# Swaps in an antibody against a DUF4258 domain-containing protein

Target, a DUF4258 domain-containing protein: MVAMKFKCTQYFQAVRTRPDRAMIEDDWILRTLQSPDHEVIQADGRIRRWKRIEEREGRYLRVILLPDGETVHNAFFDRRFKL

Starting antibody Fv, numbered sequentially along its heavy (H:) and light (L:) chains: VH: EVQLVESGGGLVQPDGSLRLSCAVSGYTIDDYSVMNWIRQTPGKGLEWVASVYSGSSAEYNPSVKGRITISRDGSKNTFYLQMNSLRAEDTAVYYCAKPNEDEDSDAFEVWGQGTLVTVSS VL: DIQLTQSPSSLSASVGDRVTITCRASKSVSEFGNNYLNWYQQKPGRAPKLLIYAASRLQSGVPSRFSGSGSGTHFTLTISSLQPEDFATYYCQQDLSDPYTFGQGTKVEIK

Predicted complex (target, then binder):
């Protein structure tokens, strides 16, 4: 089968079939992982990273990583994030 | 379990002020925590009043422009709605409500029980 | 501002009936494949309760007899088999843009 471009949880894989998640390009997630514009470590050790995605009118993509700093758990356009 | 409890409602004269509180339990609020205020009257039904977003960013319904300020206090795990220059049309039950912050949706997932504000004529 | 109009304003139905409520938006509430339309149930003296978000997604803990569909400017909430506890007022709400707005409500009465 096709190799994943990044490690991810079963939850992430399950929600990717949703229309609001299927349209998020793997490249956008990779950019957010590699070169985030902003990062916060949550109290539970999970990591939030944001990246401005110019292809989506400069909207911010939020990516949530497990505490290992590698495994993607969630990704969505975060309309509530403001710098 | 996340719970929201509003308080601070009561009877107030026109042009008066009130501060409503939305006490949060079940999680610790931070600078990224979002909250909304919605009010309800028999005549106007449900009406969104204000939202606070990450940082100091806030949005207000034009119907309350310049009279209402939403804020948060992480040390008290509480959000506030400061209401000034109150008018009869501000009489309503006021709810705080939060979205599921892990979704691209601002749907109001958790609501408080509401607090009644009555502006007497 | 995006205005939401529900129909009917009220209805009476028997336990076991299929009930459909519609919500019409003055402008599309769909963007980039997402539907920014939500449904709430409110019983007298209680806060609203979220039933459906994103037009068709069932909120956790909500019975599966509730479902939503639609896109653009036309949306429906369906109760497949009405139960006595479903006596309530139902509201649609859009969260595409500020100000977020609600429909005027639909009161469902059990015969």
């Amino acid at each position: 089968m096709v190799a994943m471009k990044f490690k991810c949880t079963q939850y992430f894989q399950a929600v990717r079939t949703r229309p609001d998640r299927a349209m998020i390009e793997d490249d956008w997630i990779l950019r957010t992982l590699q070169s985030p514009d902003h990062e916060v470590i949550q109290a539970d050790g999970r990591i939030r990273r944001w990246k401005r995605i110019e292809e989506r009118e400069g909207r911010y993509l939020r990516v949530i990583l497990l505490p290992d700093g590698e495994t993607v758990h969630n990704a969505f356009f975060d309309r509530r994030f403001k710098l | 379990e996340v719970q929201l409890v509003e308080s601070g409602g009561g009877l107030v004269q026109p042009d008066g002020s009130l501060r409503l509180s939305c006490a949060v339990s079940g999680y610790t609020i931070d600078d990224y925590s979002v909250m909304n205020w919605i009010r309800q009257t028999p005549g106007k039904g449900l009406e969104w009043v204000a939202s606070v977003y990450s940082g100091s960013s806030a949005e207000y319904n034009p119907s309350v422009k310049g009279r209402i300020t939403i804020s948060r206090d992480g040390s008290k795990n509480t959000f506030y709605l400061q209401m000034n220059s109150l008018r009869a049309e501000d009489t309503a039950v006021y709810y705080c409500a939060k979205p599921n912050e892990d979704e691209d949706s601002d749907a109001f997932e958790v609501w408080g029980q509401g607090t009644l504000v009555t502006v007497s004529s | 501002d995006i205005q939401l109009t529900q129909s009917p304003s009220s209805l009476s139905a028997s336990v076991g009936d299929r009930v459909t409520i519609t919500c019409r938006a003055s402008k599309s509430v769909s963007e980039f494949g997402n539907n920014y339309l939500n449904w709430y149930q409110q019983k007298p003296g209680r806060a609203p309760k979220l039933l459906i978000y994103a037009a068709s997604r069932l909120q956790s803990g909500v019975p599966s007899r509730f479902s939503g569909s639609g896109s653009g400017t036309h949306f429906t909430l369906t109760i497949s088999s009405l139960q006595p506890e479903d006596f309530a007022t139902y509201y649609c709400q859009q969260d595409l843009s500020d100000p977020y707005t609600f429909g005027q409500g639909t009161k469902v009465e059990i015969k």

All structures and outcomes here are computed predictions, not experimental measurements.

## L:p.Tyr36His

The starting design is the first template. Its L:Tyr36, in CDR-L1, rests against target Arg79. With histidine there, the variant is about level by the score and is not kept. The smaller ring hydrogen-bonds to Arg79, so a polar contact may make up for the lost packing.

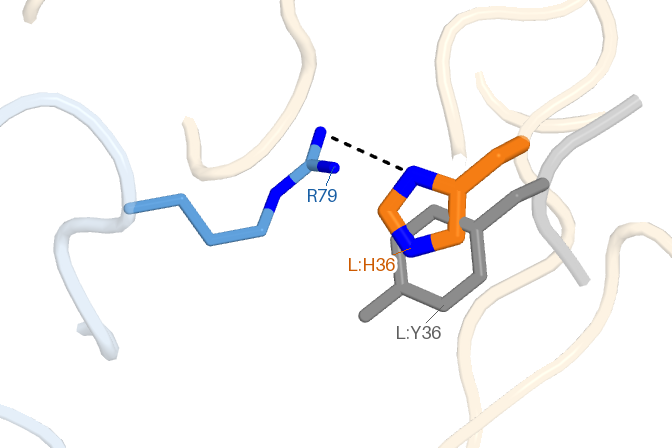
L:p.Tyr36His beside target Arg79, with the old side chain gray, the new one orange and the target blue. The close-ups each come from a single predicted structure, whose polar contacts are dashed; some don't hold up in repeat predictions, and the text doesn't count them.

## L:p.Asn34Trp

Tryptophan replaces L:Asn34, which lies against target Asp20. This variant is inferior by the score. The indole still touches Asp20, and a likely explanation is that a bulky, mostly nonpolar ring is a poor neighbor for a carboxylate.

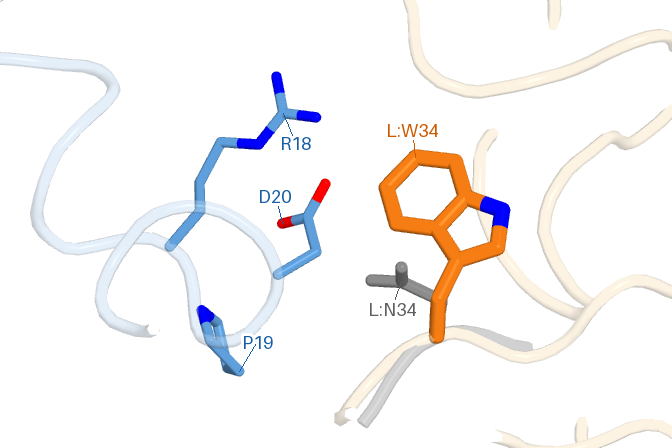
L:p.Asn34Trp with target Arg18, Pro19 and Asp20.

## H:p.Tyr32Phe, L:p.Asn34Lys, L:p.Tyr36Arg and L:p.Tyr53Phe

H:Tyr32, in CDR-H1, hydrogen-bonds to target His38 and leans on Val40 and Trp50. L:Asn34 and L:Tyr36 meet target Asp20 and Arg79, while framework L:Tyr53 grazes Arg18.

By the score, little changes, and the template stays. The pose shifts, placing H:Phe32 against target His38, Phe81 and Leu83 without the hydrogen bond, and L:Phe53 has no stable contact. L:Lys34 forms a salt bridge with target Asp20 but nears Arg21, and L:Arg36 sits beside Arg79. Attraction and repulsion may roughly cancel.

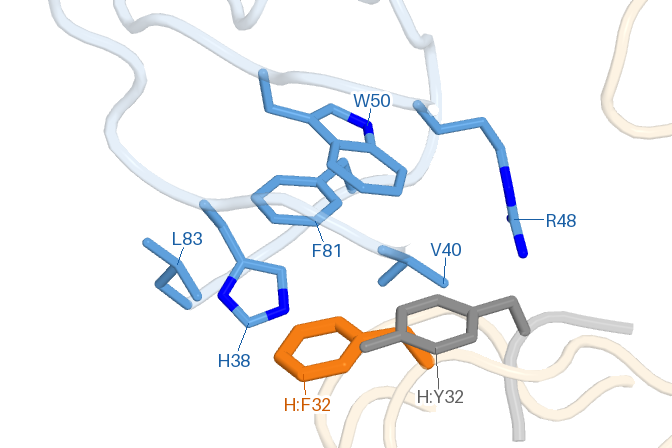
H:p.Tyr32Phe among target His38, Val40, Trp50, Phe81 and Leu83.

## H:p.Tyr32His, H:p.Glu103Asp, H:p.Ser105Asn and L:p.Tyr36Glu

H:Tyr32 and L:Tyr36 change again, now alongside CDR-H3. There H:Glu103 pairs with target Arg18 and Arg21, and both it and H:Ser105 make backbone hydrogen bonds to Arg80.

The combination proves inferior by the score. L:Glu36 gains a salt bridge to target Arg79, but H:His32 leaves Trp50, H:Asp103 gives up Arg18 and Arg80 while reaching Tyr11, and H:Asn105 has no steady partner. A looser hold around target Arg80 may contribute, though no swap is isolated.

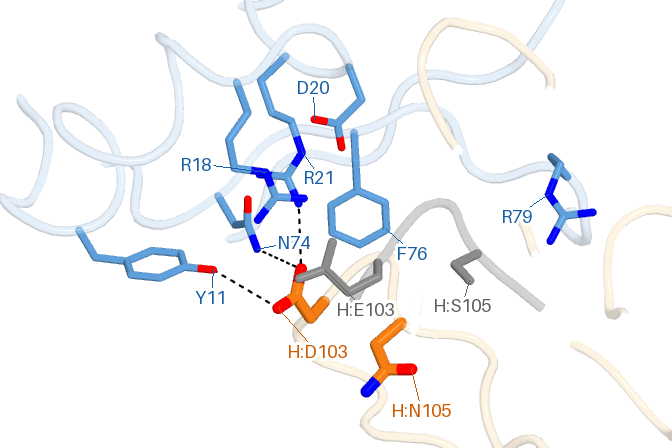
H:p.Glu103Asp and H:p.Ser105Asn near target Tyr11, Arg18, Arg21 and Arg79.

## H:p.Gly55Phe

H:Gly55, in CDR-H2, has no lasting contact with the target. Phenylalanine here is superior by the score, and this variant becomes the template. The ring settles on target Leu83, and H:Tyr32 now also touches Arg48. Covering nonpolar surface that glycine cannot reach probably helps.

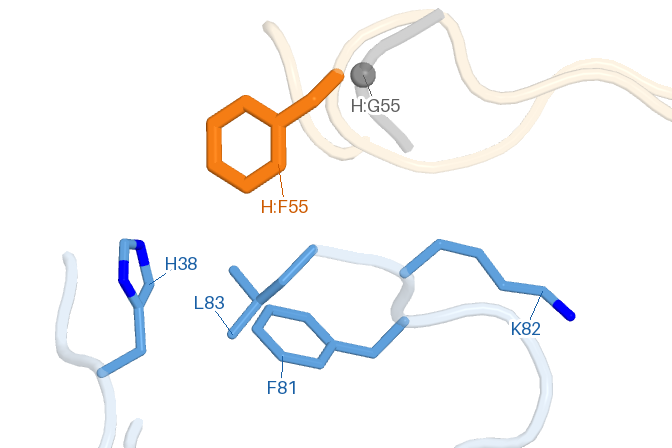
H:p.Gly55Phe with target His38, Phe81, Lys82 and Leu83.

## H:p.Asp30Ile, H:p.Tyr32Leu and L:p.Arg57Asn

H:Asp30 forms a salt bridge with target Arg48, at the patch H:Tyr32 covers. L:Arg57, in CDR-L2, pairs with target Asp20 and lies along Arg18.

The score rates this variant inferior. H:Ile30 and L:Asn57 largely disengage, and H:Leu32 packs against target Val40, Trp50 and Phe81 but offers His38 no hydrogen bond. Nonpolar contact apparently does not repay the lost polar interactions.

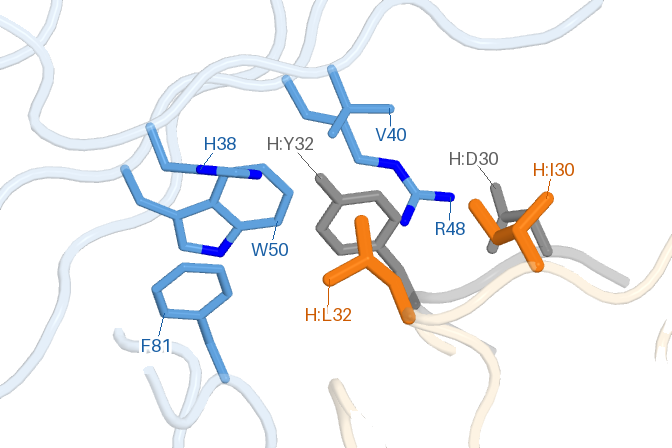
H:p.Tyr32Leu and H:p.Asp30Ile near target His38, Val40, Arg48 and Trp50.

## H:p.Tyr32Phe, H:p.Ser54Val, H:p.Glu101Asp and H:p.Asp102Gln

In the template, H:Tyr32 bonds to target His38 and H:Ser54 to the backbone of Lys82. H:Glu101 makes a backbone hydrogen bond to target Arg80, as H:Asp102 does to Arg21 and Asn74.

Together these swaps are inferior by the score. H:Asp101 bonds to target Arg62 instead, H:Gln102 adds a bond to Asn74, and H:Val54 meets Arg80 and Phe81. Losing the hydroxyls at H:32 and H:54 removes the bonds to target His38 and Lys82, which may outweigh those gains.

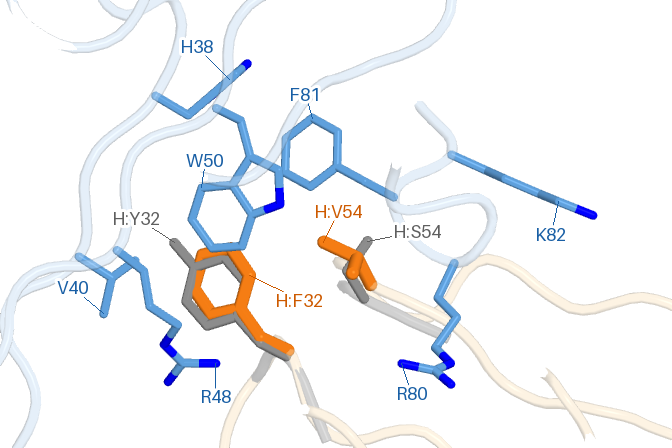
H:p.Tyr32Phe and H:p.Ser54Val with target His38, Trp50, Arg80, Phe81 and Lys82.

## L:p.Phe32Glu

L:Phe32, in CDR-L1, spreads over target Met23, Arg56, Glu57 and Arg59. Glutamate in its place is inferior by the score. It pairs with Arg59, but the packing disappears, and H:Tyr32 also loses target His38 and Arg48. Charged side chains have nonpolar stems, which may be why this patch prefers a ring.

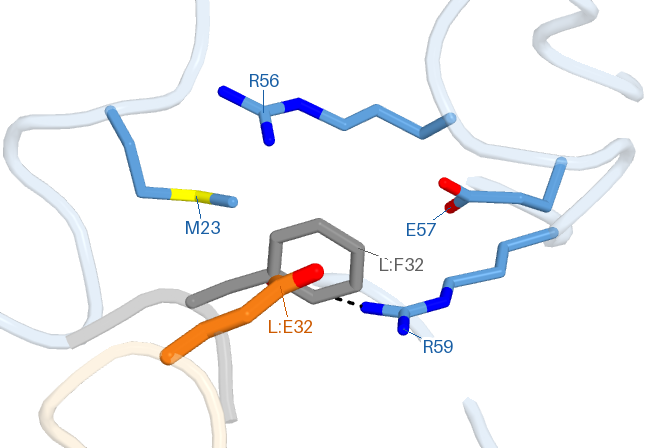
L:p.Phe32Glu with target Met23, Arg56, Glu57 and Arg59.

## H:p.Glu103Asp, L:p.Phe32Tyr, L:p.Gly33Ala and L:p.Tyr36Trp

H:Glu103 bridges target Arg18 and Arg21 but approaches the like-charged Asp20. L:Phe32 covers the target's Met23 patch, L:Gly33 skims Pro19, and L:Tyr36 rests on Arg79.

Superior by the score, this variant takes over as the template. L:Tyr32 keeps the ring's packing and adds a hydrogen bond to target Glu57, L:Ala33 fits against Pro19 and Asp20, and L:Trp36 stays on Arg79. H:Asp103 retains target Arg21 and Arg80 while leaving Arg18 and Asp20. A closer CDR-L1 fit is a plausible cause, but the credit cannot be divided.

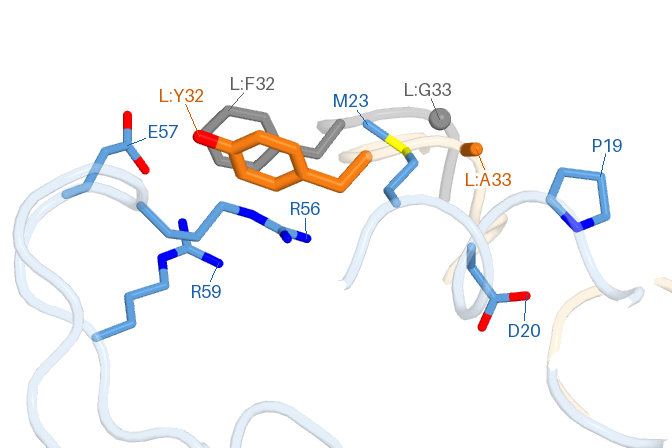
L:p.Phe32Tyr and L:p.Gly33Ala near target Pro19, Asp20, Met23 and Glu57.

## H:p.Tyr32Glu, H:p.Ser54Asp, H:p.Asp102His and H:p.Asp103Glu

H:Tyr32 occupies the target's His38 patch, and H:Ser54 bonds to the backbone of Arg80 and Lys82. H:Asp102 and H:Asp103 pair with target Arg62 and Arg21, respectively.

The result is far inferior by the score, and its placement is too uncertain for contacts to be read. Perhaps carboxylates suit neither the largely nonpolar patch nor the neighborhood of backbone carbonyls.

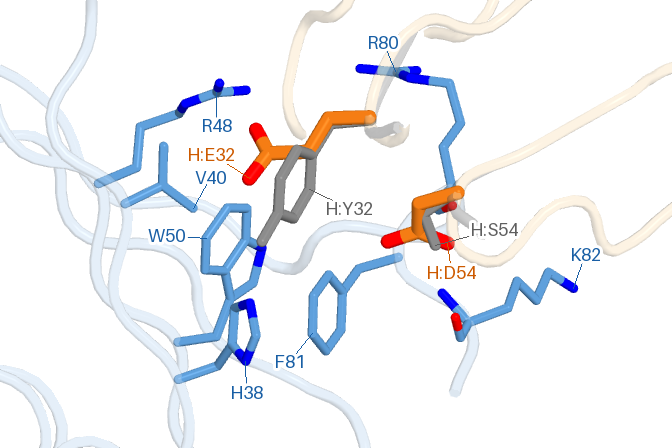
H:p.Tyr32Glu and H:p.Ser54Asp, laid onto the template's pose, near target His38, Trp50, Arg80 and Lys82.

## H:p.Asp102Ile, H:p.Asp103Met and L:p.Tyr32Gln

These swaps replace the aspartates facing target Arg62 and Arg21, and the ring over Met23. By the score, the variant is inferior by a wide margin. H:Ile102 finds target Ile64, and backbone bonds to Asn74 and Arg80 persist, but the salt bridges vanish and L:Gln32 makes only glancing contact. Losing charge pairing and aromatic packing together is the likely cost.

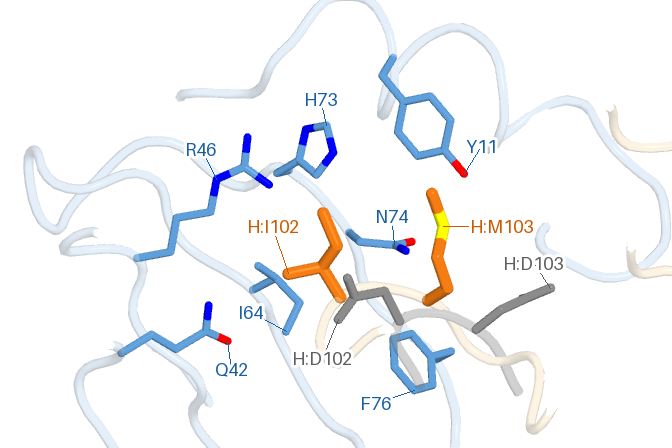
H:p.Asp102Ile and H:p.Asp103Met with target Tyr11, Ile64, Asn74 and Phe76.

## H:p.Ser105Asn

H:Ser105, with its backbone hydrogen bond to target Arg80, now changes alone. Asparagine comes out inferior by the score. The bond survives, and the contacts do not explain the decline.

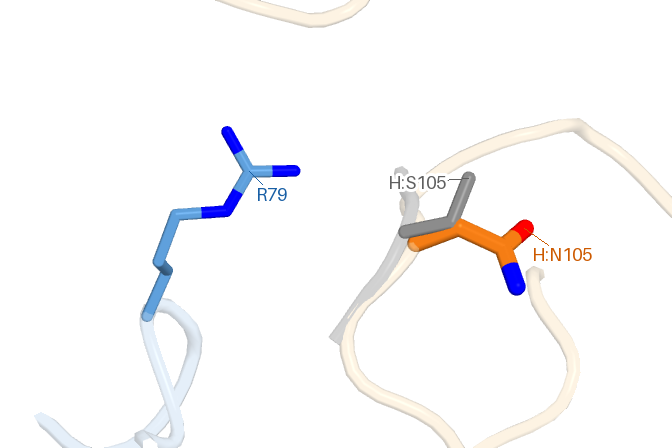
H:p.Ser105Asn beside target Arg79.

## H:p.Val34Leu, H:p.Tyr53Arg, H:p.Asp104Asn and L:p.Ala33Pro

H:Val34 and H:Tyr53 both touch target Arg80, with the tyrosine also on Lys82. H:Asp104 contacts target Phe76 and Arg79 near Asp20, and L:Ala33 meets Pro19 and Asp20.

This set is inferior to the template by the score. H:Leu34 and L:Pro33 keep their packing, and H:Asn104 turns a repulsion with target Asp20 into a hydrogen bond. However, H:Arg53 scarcely reaches target Arg80, and CDR-H2 loses contacts with Lys82. A positive charge probably suits this basic stretch poorly.

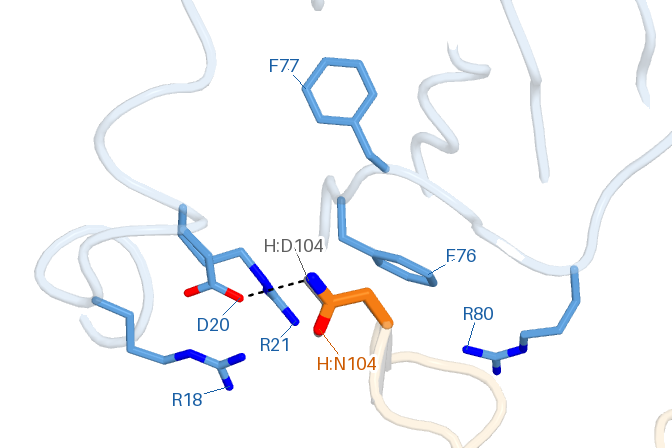
H:p.Asp104Asn among target Asp20, Arg21, Phe76 and Arg80.

## L:p.Leu96Phe

L:Leu96, in CDR-L3, makes a backbone hydrogen bond to target Arg79. Phenylalanine leaves the score essentially unchanged, so the template stands. L:Phe96 only brushes Arg79, while H:Asp106 gains packing on target Arg80. The side chain at L:96 seems to matter little in this setting.

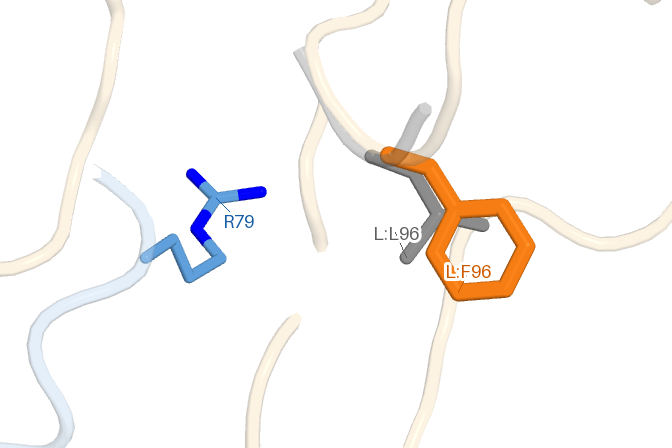
L:p.Leu96Phe beside target Arg79.

## H:p.Tyr53Thr, L:p.Asn34Arg and L:p.Leu96Phe

H:Tyr53 lies across target Arg80 and Lys82, L:Asn34 touches Asp20, and L:Leu96 bonds to Arg79.

The variant is superior by the score and becomes the template. H:Thr53 packs against target Arg80 and hydrogen-bonds to its backbone, L:Arg34 forms a salt bridge with Asp20, and L:Phe96 keeps the backbone bond. Since L:p.Leu96Phe alone is neutral, the new polar contacts are the likelier cause, although neither is tested separately.

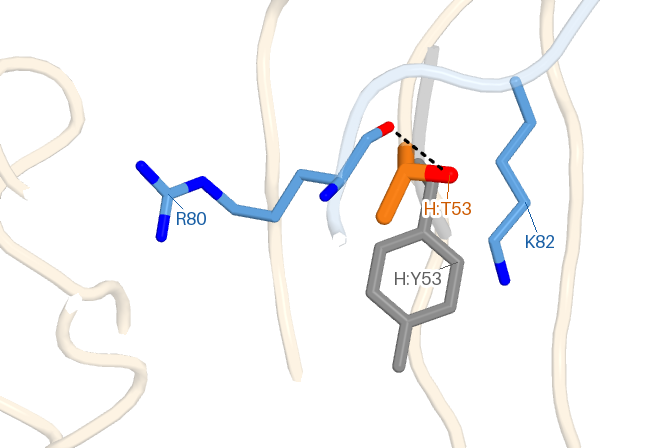
H:p.Tyr53Thr with target Arg80 and Lys82.

## H:p.Phe55Ser, H:p.Glu59Gln, H:p.Asp103Leu and L:p.Glu31Asn

In this template, H:Phe55 only lightly touches target Leu83 and its neighbors. H:Glu59, H:Asp103 and L:Glu31 form salt bridges with target Lys82, Arg21 and Arg59, respectively.

The score places this variant far below the template, markedly inferior, and no reliable pose emerges. Removing acids that face such a basic surface is a plausible cause, though the lost ring may also count.

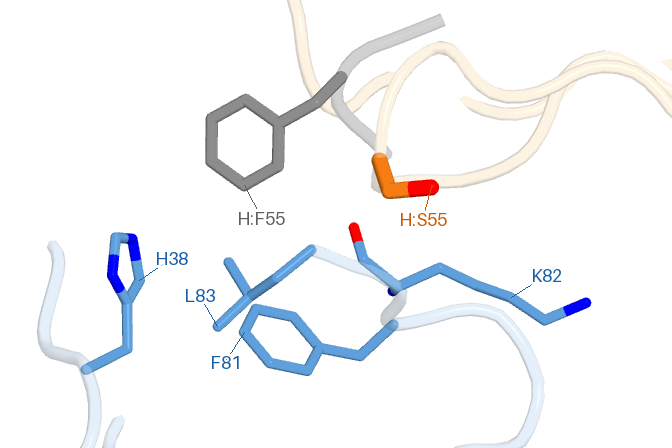
H:p.Phe55Ser, laid onto the template's pose, near target His38, Phe81, Lys82 and Leu83.

## The resulting design

The best design carries H:p.Tyr53Thr, H:p.Gly55Phe, H:p.Glu103Asp, L:p.Phe32Tyr, L:p.Gly33Ala, L:p.Asn34Arg, L:p.Tyr36Trp and L:p.Leu96Phe. It is far superior to the start by the score, and its interface is predicted with confidence.

Its sequence: VH: EVQLVESGGGLVQPDGSLRLSCAVSGYTIDDYSVMNWIRQTPGKGLEWVASVTSFSSAEYNPSVKGRITISRDGSKNTFYLQMNSLRAEDTAVYYCAKPNEDDDSDAFEVWGQGTLVTVSS VL: DIQLTQSPSSLSASVGDRVTITCRASKSVSEYARNWLNWYQQKPGRAPKLLIYAASRLQSGVPSRFSGSGSGTHFTLTISSLQPEDFATYYCQQDFSDPYTFGQGTKVEIK

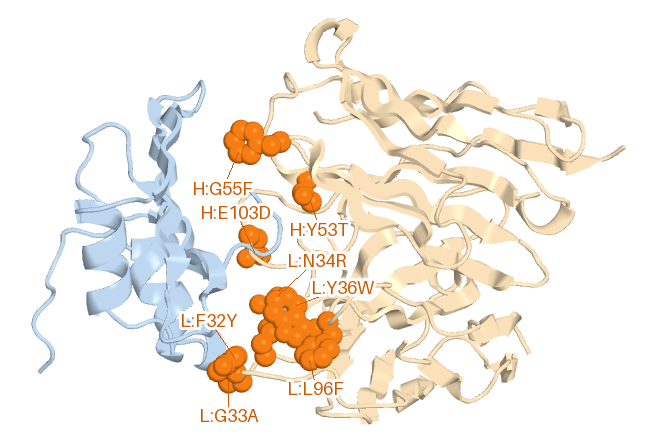
The whole final complex, with the target pale blue, the binder pale orange and side chains that differ from the start as orange spheres.

## What this target wants from a binder

The predictions favor acids facing the target's basic side chains: H:Asp103 and H:Asp104 at Arg21, H:Asp106 at Arg79 and Arg80, L:Asp95 at Arg79, H:Asp30 at Arg48, H:Glu59 at Lys82 and L:Glu31 at Arg59. Target Asp20 takes the opposite charge, from L:Arg34 and L:Arg57.

They also favor tyrosine at H:32 and L:32, where a ring packs while its hydroxyl can bond to target His38 or Glu57. Phenylalanine suits H:55, near target Leu83, although its final contact is light, and L:36 tolerates several rings beside Arg79. Around target Arg80 and Lys82, the preferred arrangement uses the small hydroxyl residues H:Thr53, H:Ser54 and H:Ser105, with hydrogen bonds involving backbone.

Single swaps argue against tryptophan at L:34, glutamate at L:32 and asparagine at H:105. Combined swaps suggest, less directly, avoiding arginine at H:53 and keeping H:Tyr32. The largest predicted losses all come when an aromatic ring and a salt-bridging acid are removed in the same variant.